Side-chain substitutions in a nanobody against a LuxR family protein

The target is a regulatory LuxR family protein from Actinomycetes, or possibly one domain of it.

Target sequence: MAYALEESLAPTPPPPANEATAPLTRRERQVADLVARGMTNNEIAAELTISRRTAEGHVEHILTKLGFTSRAQIAAWAARHHEPEARNGSLSAP

Starting nanobody, numbered sequentially along the chain: QVKLEESGGGSVQAGGSLRLSCAASGHTYNILPMGWFRQVPGKEREGVARIYTAYGNTWYADSVRDRFTISQDNAKNTVYLQMNSLKLEDTAIYYCTLDQEDEDDPDDFVRVWGQGTQVTVSS

This is the structural model for those sequences.
């Protein structure tokens, strides 16, 4: 999670080649969460107002960045790293 | 504009090997993954292998895992697909792809496709 979480607030300079796992983008994190909810590429596309091919491409990027081979692995990963609103309900300061 | 040039296709007997190459030229703004798709006539294109050139992460379809290896050159503008232990079912048109950040939406990408190279595996 840590290697995938930190991108949005502290933009990471490009890492040296072959030393770090590529971080997920904000959109890729959204897609991973929707995959964890069992959504198809068509449903993800509708939810995010993007094309099905774009949603499919985001899934492909996530698989490559995280070293996964299947959507099921994305779902399992995202479920274990699913923490934002439910676990942090007391943190209300935006 | 980005241009992809595939090479290395051809005919080989089952059990043989081929190496595909894909060289990217032109404007290559913020490259994400490069990779390979393949298409059997009458079927949809399917992903074969991808490499995230900046980091070296790779992905392989289950059907080719352990037989195919994707790699890149030092300049990270050319990717290779080493195809070993080829099977009849690997016969397809192989397309190189390059994804790059969408200039208007950094959370999105644009995929560039090569023209395709034929791989034919015979018994």
């Amino acid at each position: 999670m840590a290697y995938a979480l930190e991108e949005s607030l502290a933009p990471t300079p490009p890492p040296p080649a072959n030393e770090a796992t590529a971080p997920l983008t904000r959109r890729e994190r959204q897609v991973a969460d929707l995959v964890a909810r069992g959504m198809t590429n068509n449903e993800i596309a509708a939810e995010l107002t993007i094309s099905r091919r774009t949603a499919e491409g985001h899934v492909e990027h996530i698989l490559t960045k995280l070293g996964f081979t299947s959507r099921a692995q994305i779902a399992a990963w995202a479920a274990r790293h699913h923490e934002p609103e439910a676990r942090n309900g007391s943190l209300s300061a935006p | 504009q980005v241009k992809l040039e595939e090479s290395g296709g051809g005919s080989v007997q089952a059990g043989g090997s081929l190496r595909l190459s894909c060289a990217a030229s032109g404007h290559t703004y913020n490259i994400l993954p490069m990779g390979w798709f393949r298409q059997v006539p009458g079927k949809e294109r399917e992903g074969v292998a991808r490499i995230y050139t900046a980091y070296g992460n790779t992905w392989y379809a289950d059907s080719v895992r352990d037989r195919f290896t994707i790699s890149q050159d030092n300049a990270k503008n050319t990717v290779y697909l080493q195809m070993n232990s080829l099977k009849l079912e690997d016969t397809a048109i192989y397309y190189c792809t390059l994804d790059q950040e969408d200039e208007d939406d950094p959370d999105d990408f644009v995929r560039v496709w090569g023209q395709g190279t034929q791989v034919t595996v015979s018994s």

All structures and binding outcomes described here are computed predictions, not measurements.

Problem 1. In the binder's CDR1 loop, P33 rests against H61 on a target helix. What does P33L do?

Solution. Predicted affinity rises, and P33L enters the working design. Leucine keeps the contact with target H61 and also reaches T64. Binder L32 now meets H61 too, although binder R50 loses its hydrogen bond to T64. The longer nonpolar side chain probably covers this helix face more fully.

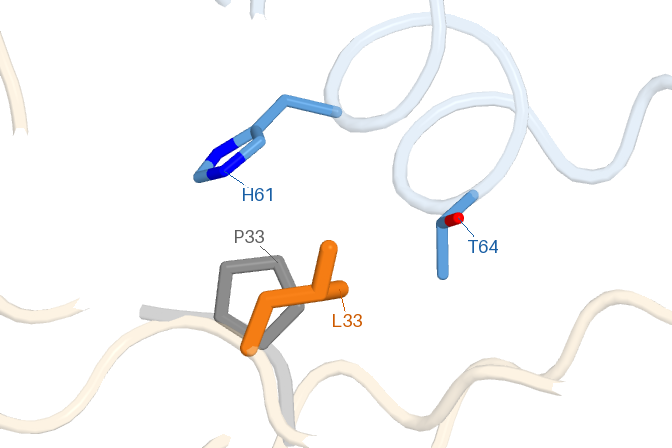
P33L beside target H61 and T64, with the old side chain gray, the new one orange and target residues blue. Each close-up shows one of several predicted models, with close polar atoms joined by dashes; the description keeps to bonds found in a majority of the models.

Problem 2. Binder D107, in CDR3, only grazes target T25, R26, R27 and H58. How does D107Y fare?

Solution. It scores far below the working design. No reliable pose emerges, so contacts cannot explain the loss, though the ring may be too bulky for this spot.

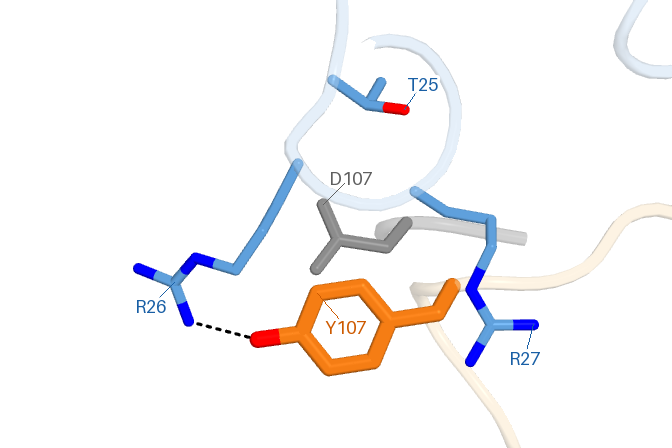
D107Y with target T25, R26 and R27.

Problem 3. D107S puts a small, neutral side chain at the same lightly touching binder position. What follows?

Solution. Predicted affinity is essentially unchanged, and the working design keeps D107. Serine brushes the same target residues, which suggests that the negative charge adds little in this design despite the nearby arginines.

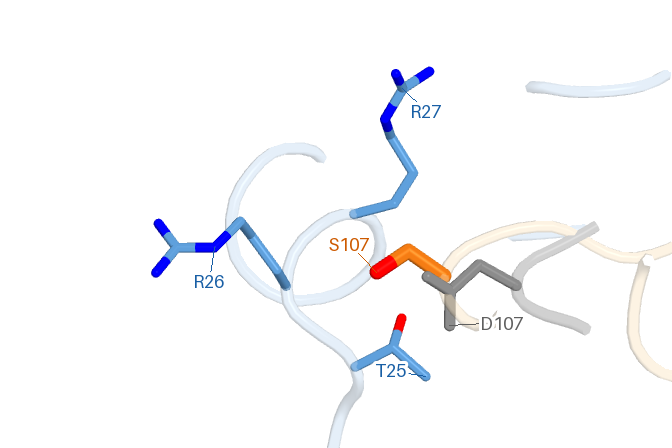
D107S with target T25, R26 and R27.

Problem 4. Binder Y52, in CDR2, lies against target K65, while binder D107 skims target T25 to R27 and H58. What is the effect of Y52I with D107G?

Solution. The pair is predicted to impair binding greatly and is dropped. The binder shifts, with I52 against target T64 and K65 and the G107 backbone hydrogen bonded to target H58. Binder Y55 gains target P23, and binder W59 leaves target L63. Losing the ring or loosening CDR3 with glycine could each be costly, but this trial cannot separate them.

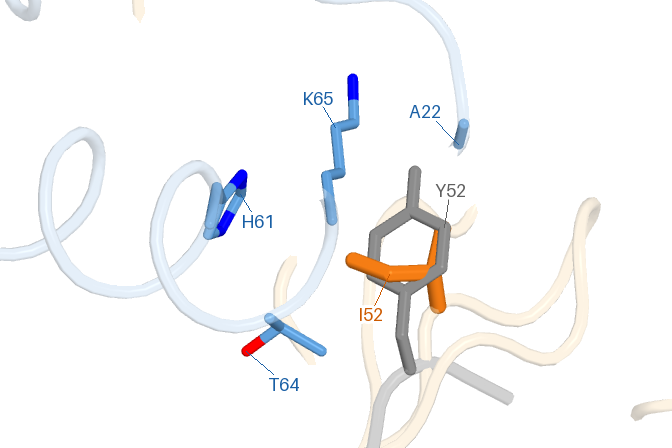
Y52I among target A22, H61, T64 and K65.

Problem 5. Y52N alone replaces the binder's ring on target K65 with a short amide. How does it compare?

Solution. The variant is inferior by the score, so Y52 stays. Asparagine makes only glancing contact with target A22, T64 and K65, and binder W59 again loses target L63. The broad tyrosine ring probably suits the hydrocarbon stretch of the lysine better than a smaller group does.

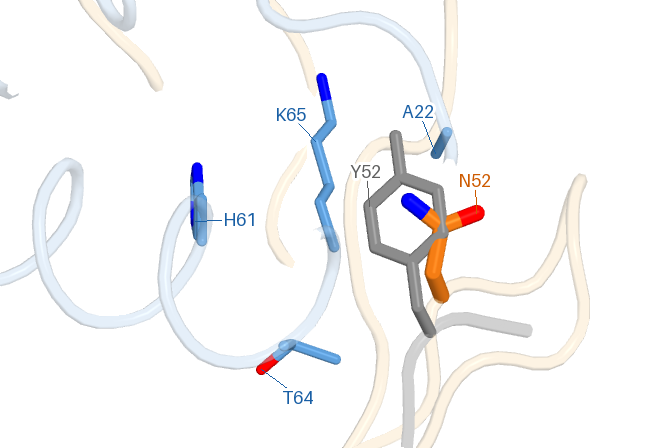
Y52N among target A22, H61, T64 and K65.

Problem 6. Binder N57, in CDR2, hydrogen bonds to the backbone of target T64 and K65 and sits against T64. What happens with N57V?

Solution. Predicted affinity falls steeply, and N57 is retained. The binder adopts a different pose, with valine against target A75 and A76. A valine side chain cannot form hydrogen bonds, so the substitution likely removes an anchor that positions CDR2.

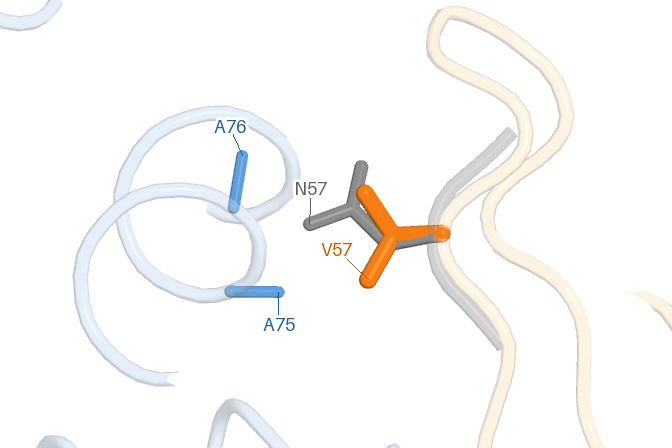
N57V near target A75 and A76, with the old binder overlaid on the new pose.

Problem 7. Binder R111, in CDR3, forms a salt bridge with target E60. Where does R111Y stand?

Solution. It scores far below the working design and is set aside. Tyrosine lies against target R53 instead, a contact that apparently cannot make up for the lost charge pair.

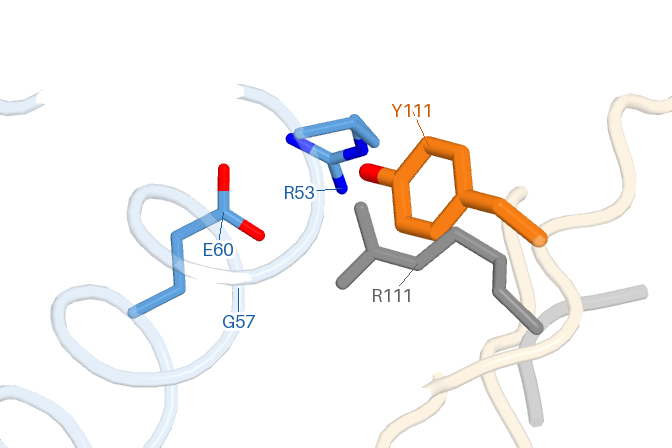
R111Y with target R53, G57 and E60.

Problem 8. Binder Y55, in CDR2, covers target loop residues A20, T21 and A22, while binder D107 remains loosely beside target T25 to R27 and H58. What do Y55M and D107Q do together?

Solution. They are predicted to improve binding, and both join P33L in the working design. Q107 hydrogen bonds to the backbone of target R26 and R27 and rests on R26, whereas M55 merely brushes target P23. Binder N57 and W59 lose their packing against target T64 and L63, respectively. Glutamine's longer reach and ability to donate hydrogen bonds offer a plausible explanation, but neither substitution is tested alone.

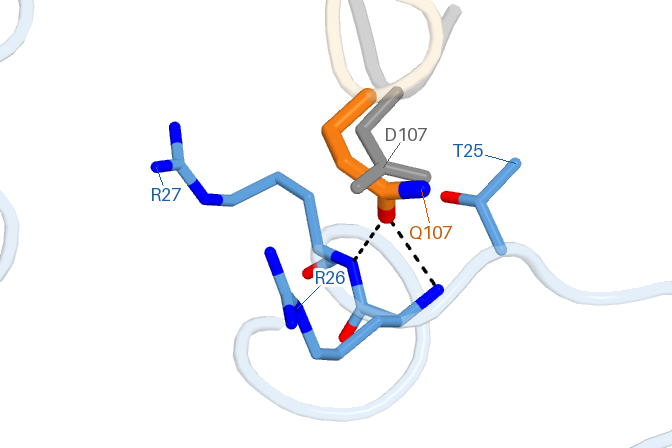
D107Q with target T25, R26 and R27.

Problem 9. In the binder's CDR3, D99 touches and hydrogen bonds to target H61, and F109 lies across target G57, H58 and H61. What comes of D99E with F109L?

Solution. Predicted affinity falls sharply, and neither is kept. The binder cannot be placed with confidence. Although the substitutions preserve charge and nonpolar character, length or shape may matter at either position.

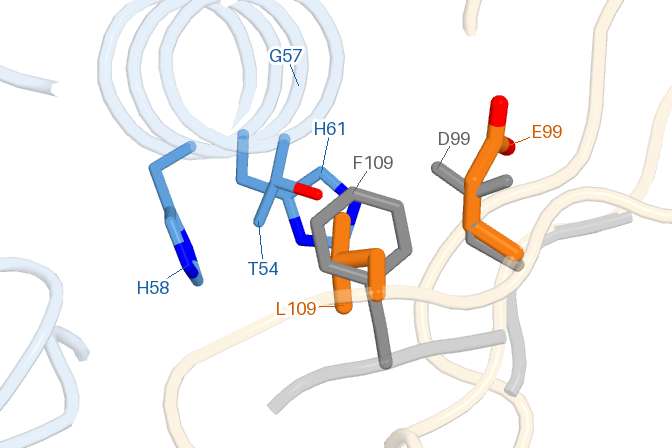
F109L and D99E by target T54, G57, H58 and H61, with the variant overlaid on the earlier pose.

Problem 10. In CDR2, binder R50 leans on target E60, and binder N57 hydrogen bonds to the backbone of target K65. How does R50S with N57H perform?

Solution. It is far inferior by the score and is discarded. H57 preserves the backbone bond, and S50 hydrogen bonds to target T64, so these bonds alone do not explain the result. Removing the long, positive side chain near target E60 may hurt, as may the fit of the histidine ring.

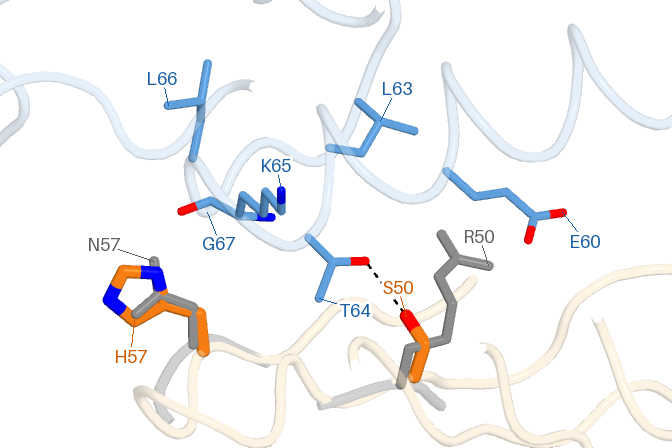
N57H and R50S with target E60 and L63 through G67.

Problem 11. Binder R50 touches target E60, and binder F109 covers target G57, H58 and H61. What if R50N and F109N are combined?

Solution. The combination is predicted to impair binding severely, leaving the working design as it is. The binder docks differently, with N50 hydrogen bonded to the backbone of target R37 and N109 against target T40. Short amides probably cannot sustain the original interface, though the share of each is unknown.

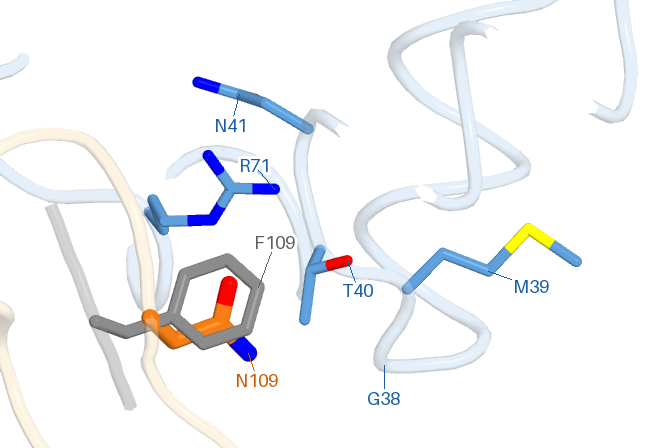
F109N near target G38 through N41 and R71, with the old binder overlaid on the new pose.

Problem 12. R111K changes the binder's salt-bridge partner for target E60 from arginine to lysine. What is the result?

Solution. Predicted affinity falls, so R111 stays. Lysine still forms the bridge and binder N57 regains its packing on target T64, but binder D99 now sits close to the likewise negative E60. Arginine's broad charged group may hold these acids in a more favorable arrangement.

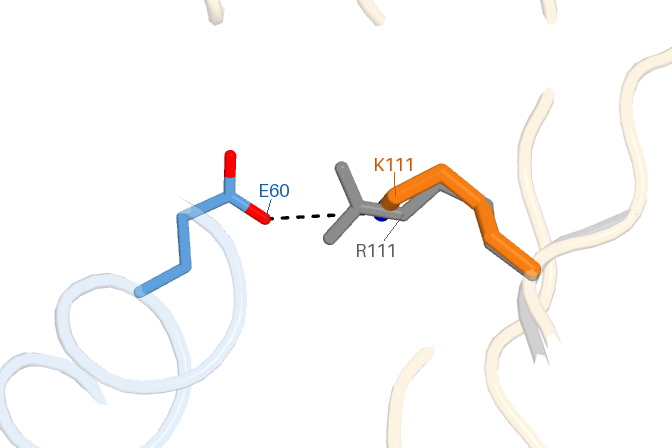
R111K with target E60, with the old binder overlaid on the new pose.

Problem 13. Binder L33 contacts target H61 and T64. What does L33F bring?

Solution. It scores above the working design and is carried forward. Phenylalanine spans target H61, T64 and K65, and the pose shifts. Binder R50, Y52 and N57 gain packing against target T64, A22 and K65, respectively, while binder L32 leaves target H61. The progression from proline to leucine to phenylalanine suggests that this patch rewards a larger nonpolar surface.

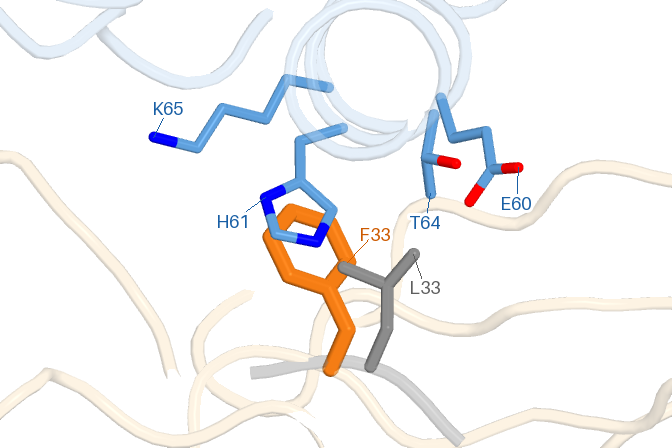
L33F with target E60, H61, T64 and K65.

Problem 14. Binder D99 still touches and hydrogen bonds to target H61. How does D99N, similar in shape but uncharged, compare?

Solution. It is far inferior by the score and is not adopted. There is no dependable pose to inspect. Since asparagine can also hydrogen bond, the carboxylate itself seems important, perhaps as a stronger acceptor for the histidine.

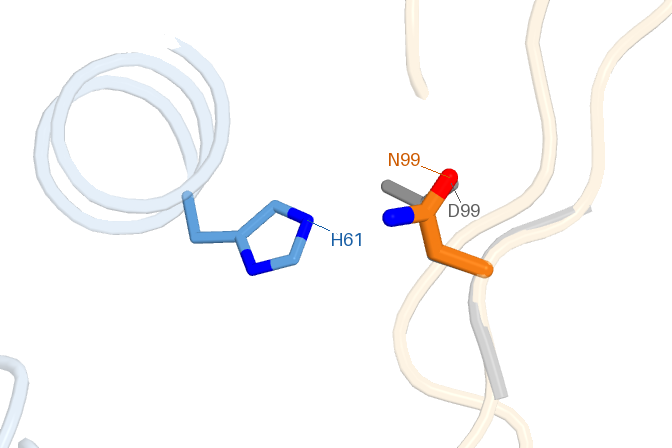
D99N beside target H61, with the variant overlaid on the earlier pose.

Problem 15. D99A trims the binder's hydrogen-bond partner for target H61 to a methyl group. What happens?

Solution. Predicted affinity falls a long way, and D99 remains. The binder's placement is uncertain, but alanine's lack of a polar group to offer H61 is a likely cause.

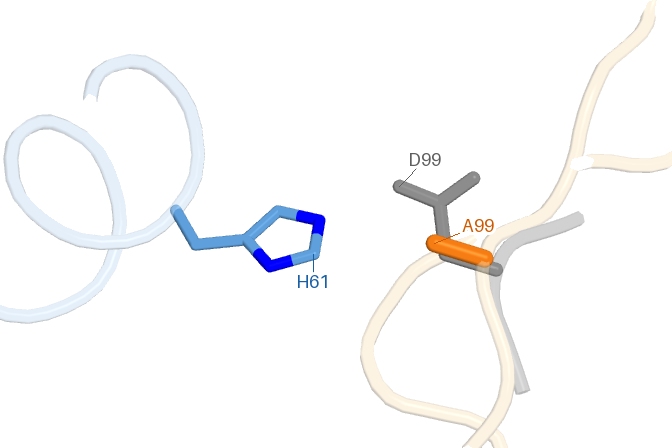
D99A beside target H61, with the variant overlaid on the earlier pose.

Problem 16. D99G removes that binder side chain from beside target H61 altogether. How does it fare?

Solution. It scores far below the working design and is dropped. No trustworthy pose results. Glycine may loosen the loop, but the simplest inference is that it suffers, like asparagine and alanine, from the missing carboxylate.

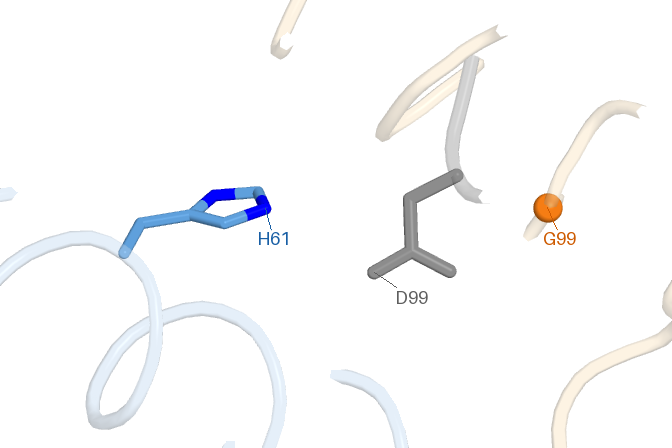
D99G beside target H61.

Problem 17. Binder N57 rests on target T64 and K65 and hydrogen bonds to the K65 backbone, while binder D99 engages target H61. What does N57T with D99N do?

Solution. The pair is predicted to impair binding heavily and is not kept. The complex has no reliable geometry. Because D99N alone causes a large predicted loss, this trial says little about threonine.

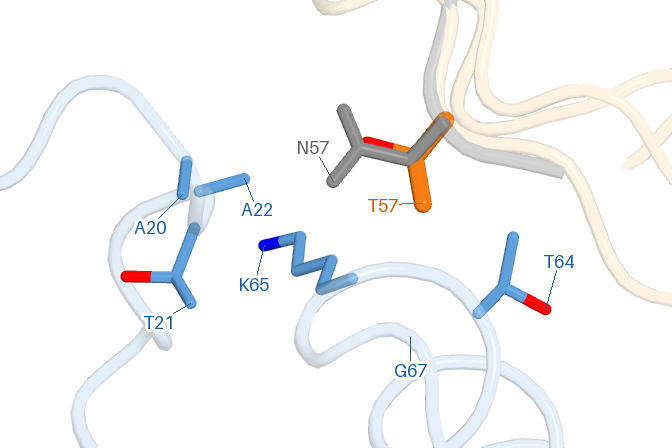
N57T near target A20 through A22, T64, K65 and G67, with the variant overlaid on the earlier pose.

Problem 18. Binder F33 covers target H61, T64 and K65. Binder R50 now lies along target E60 and T64, with a salt bridge to the former and a hydrogen bond to the latter. What follows from F33A with R50Y?

Solution. Predicted affinity falls steeply, so F33 and R50 stay. The pose is too uncertain to interpret. Alanine offers much less nonpolar surface and tyrosine lacks the positive charge, so either or both could be responsible.

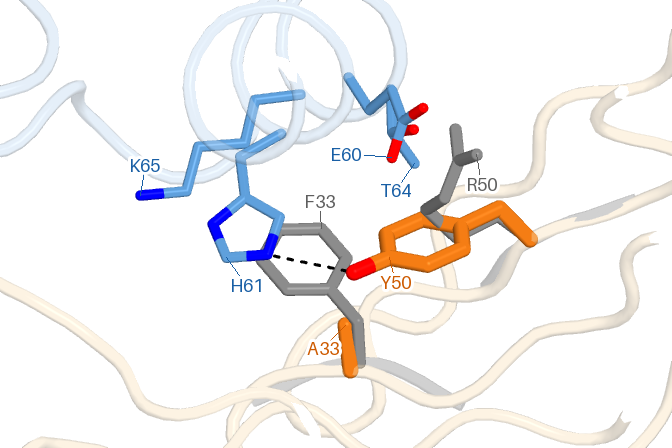
R50Y and F33A with target E60, H61, T64 and K65.

Problem 19. With binder F33 on target H61, T64 and K65, and binder R111 paired with target E60, what is the effect of F33E with R111E?

Solution. The variant is far inferior by the score and is set aside. No convincing pose is found. Plausibly E111 repels target E60 and E33 is costly to bury, but their effects are not separated.

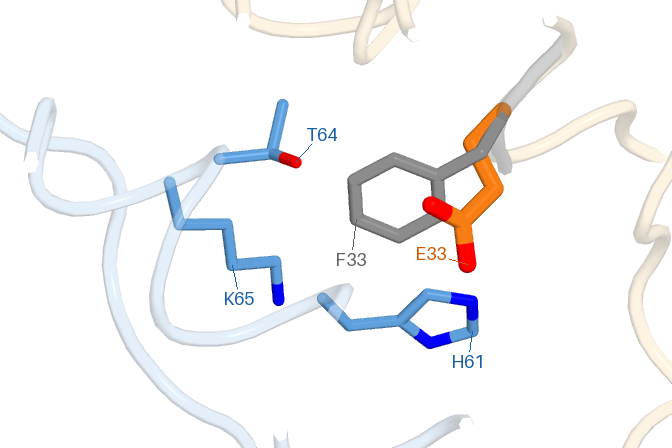
F33E by target H61, T64 and K65, with the variant overlaid on the earlier pose.

The best design overall is the working design from trial 13, which differs from the start by P33F, Y55M and D107Q. It scores far above the starting nanobody, and its interface is predicted with confidence.

Final sequence: QVKLEESGGGSVQAGGSLRLSCAASGHTYNILFMGWFRQVPGKEREGVARIYTAMGNTWYADSVRDRFTISQDNAKNTVYLQMNSLKLEDTAIYYCTLDQEDEDDPQDFVRVWGQGTQVTVSS

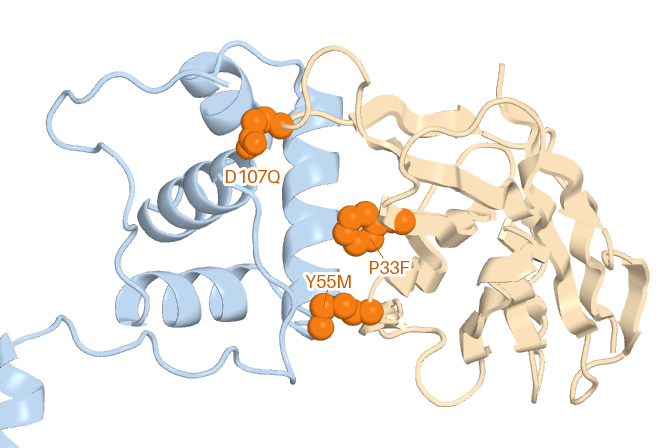
The whole final complex, with the target pale blue, the binder pale orange and side chains that differ from the start as orange spheres.

The predictions favor a binder that covers the target's helical face from T54 to K65. They call for a large nonpolar side chain at binder position 33, with phenylalanine the best of those tried. Single substitutions also support aspartate at 99 for target H61, arginine at 111 for target E60, asparagine at 57 for the backbone of target K65, and tyrosine at 52 against that lysine.

Binder R50, which engages target E60 and T64, and binder F109, which covers target T54, G57, H58 and H61, also look worth keeping, though they are changed only in pairs. Binder W59 rests on target T64 but is untested. At the edges, the predictions favor binder M55 and Q107 as a pair, with methionine against target A22 in the final model and glutamine reaching the backbone of target R26 and R27.

The predictions disfavor removing the charge at binder position 99, replacing R111 even with lysine, shrinking Y52, putting valine at 57 or putting tyrosine at 107. They favor added nonpolar coverage of the helix with the surrounding polar anchors left intact.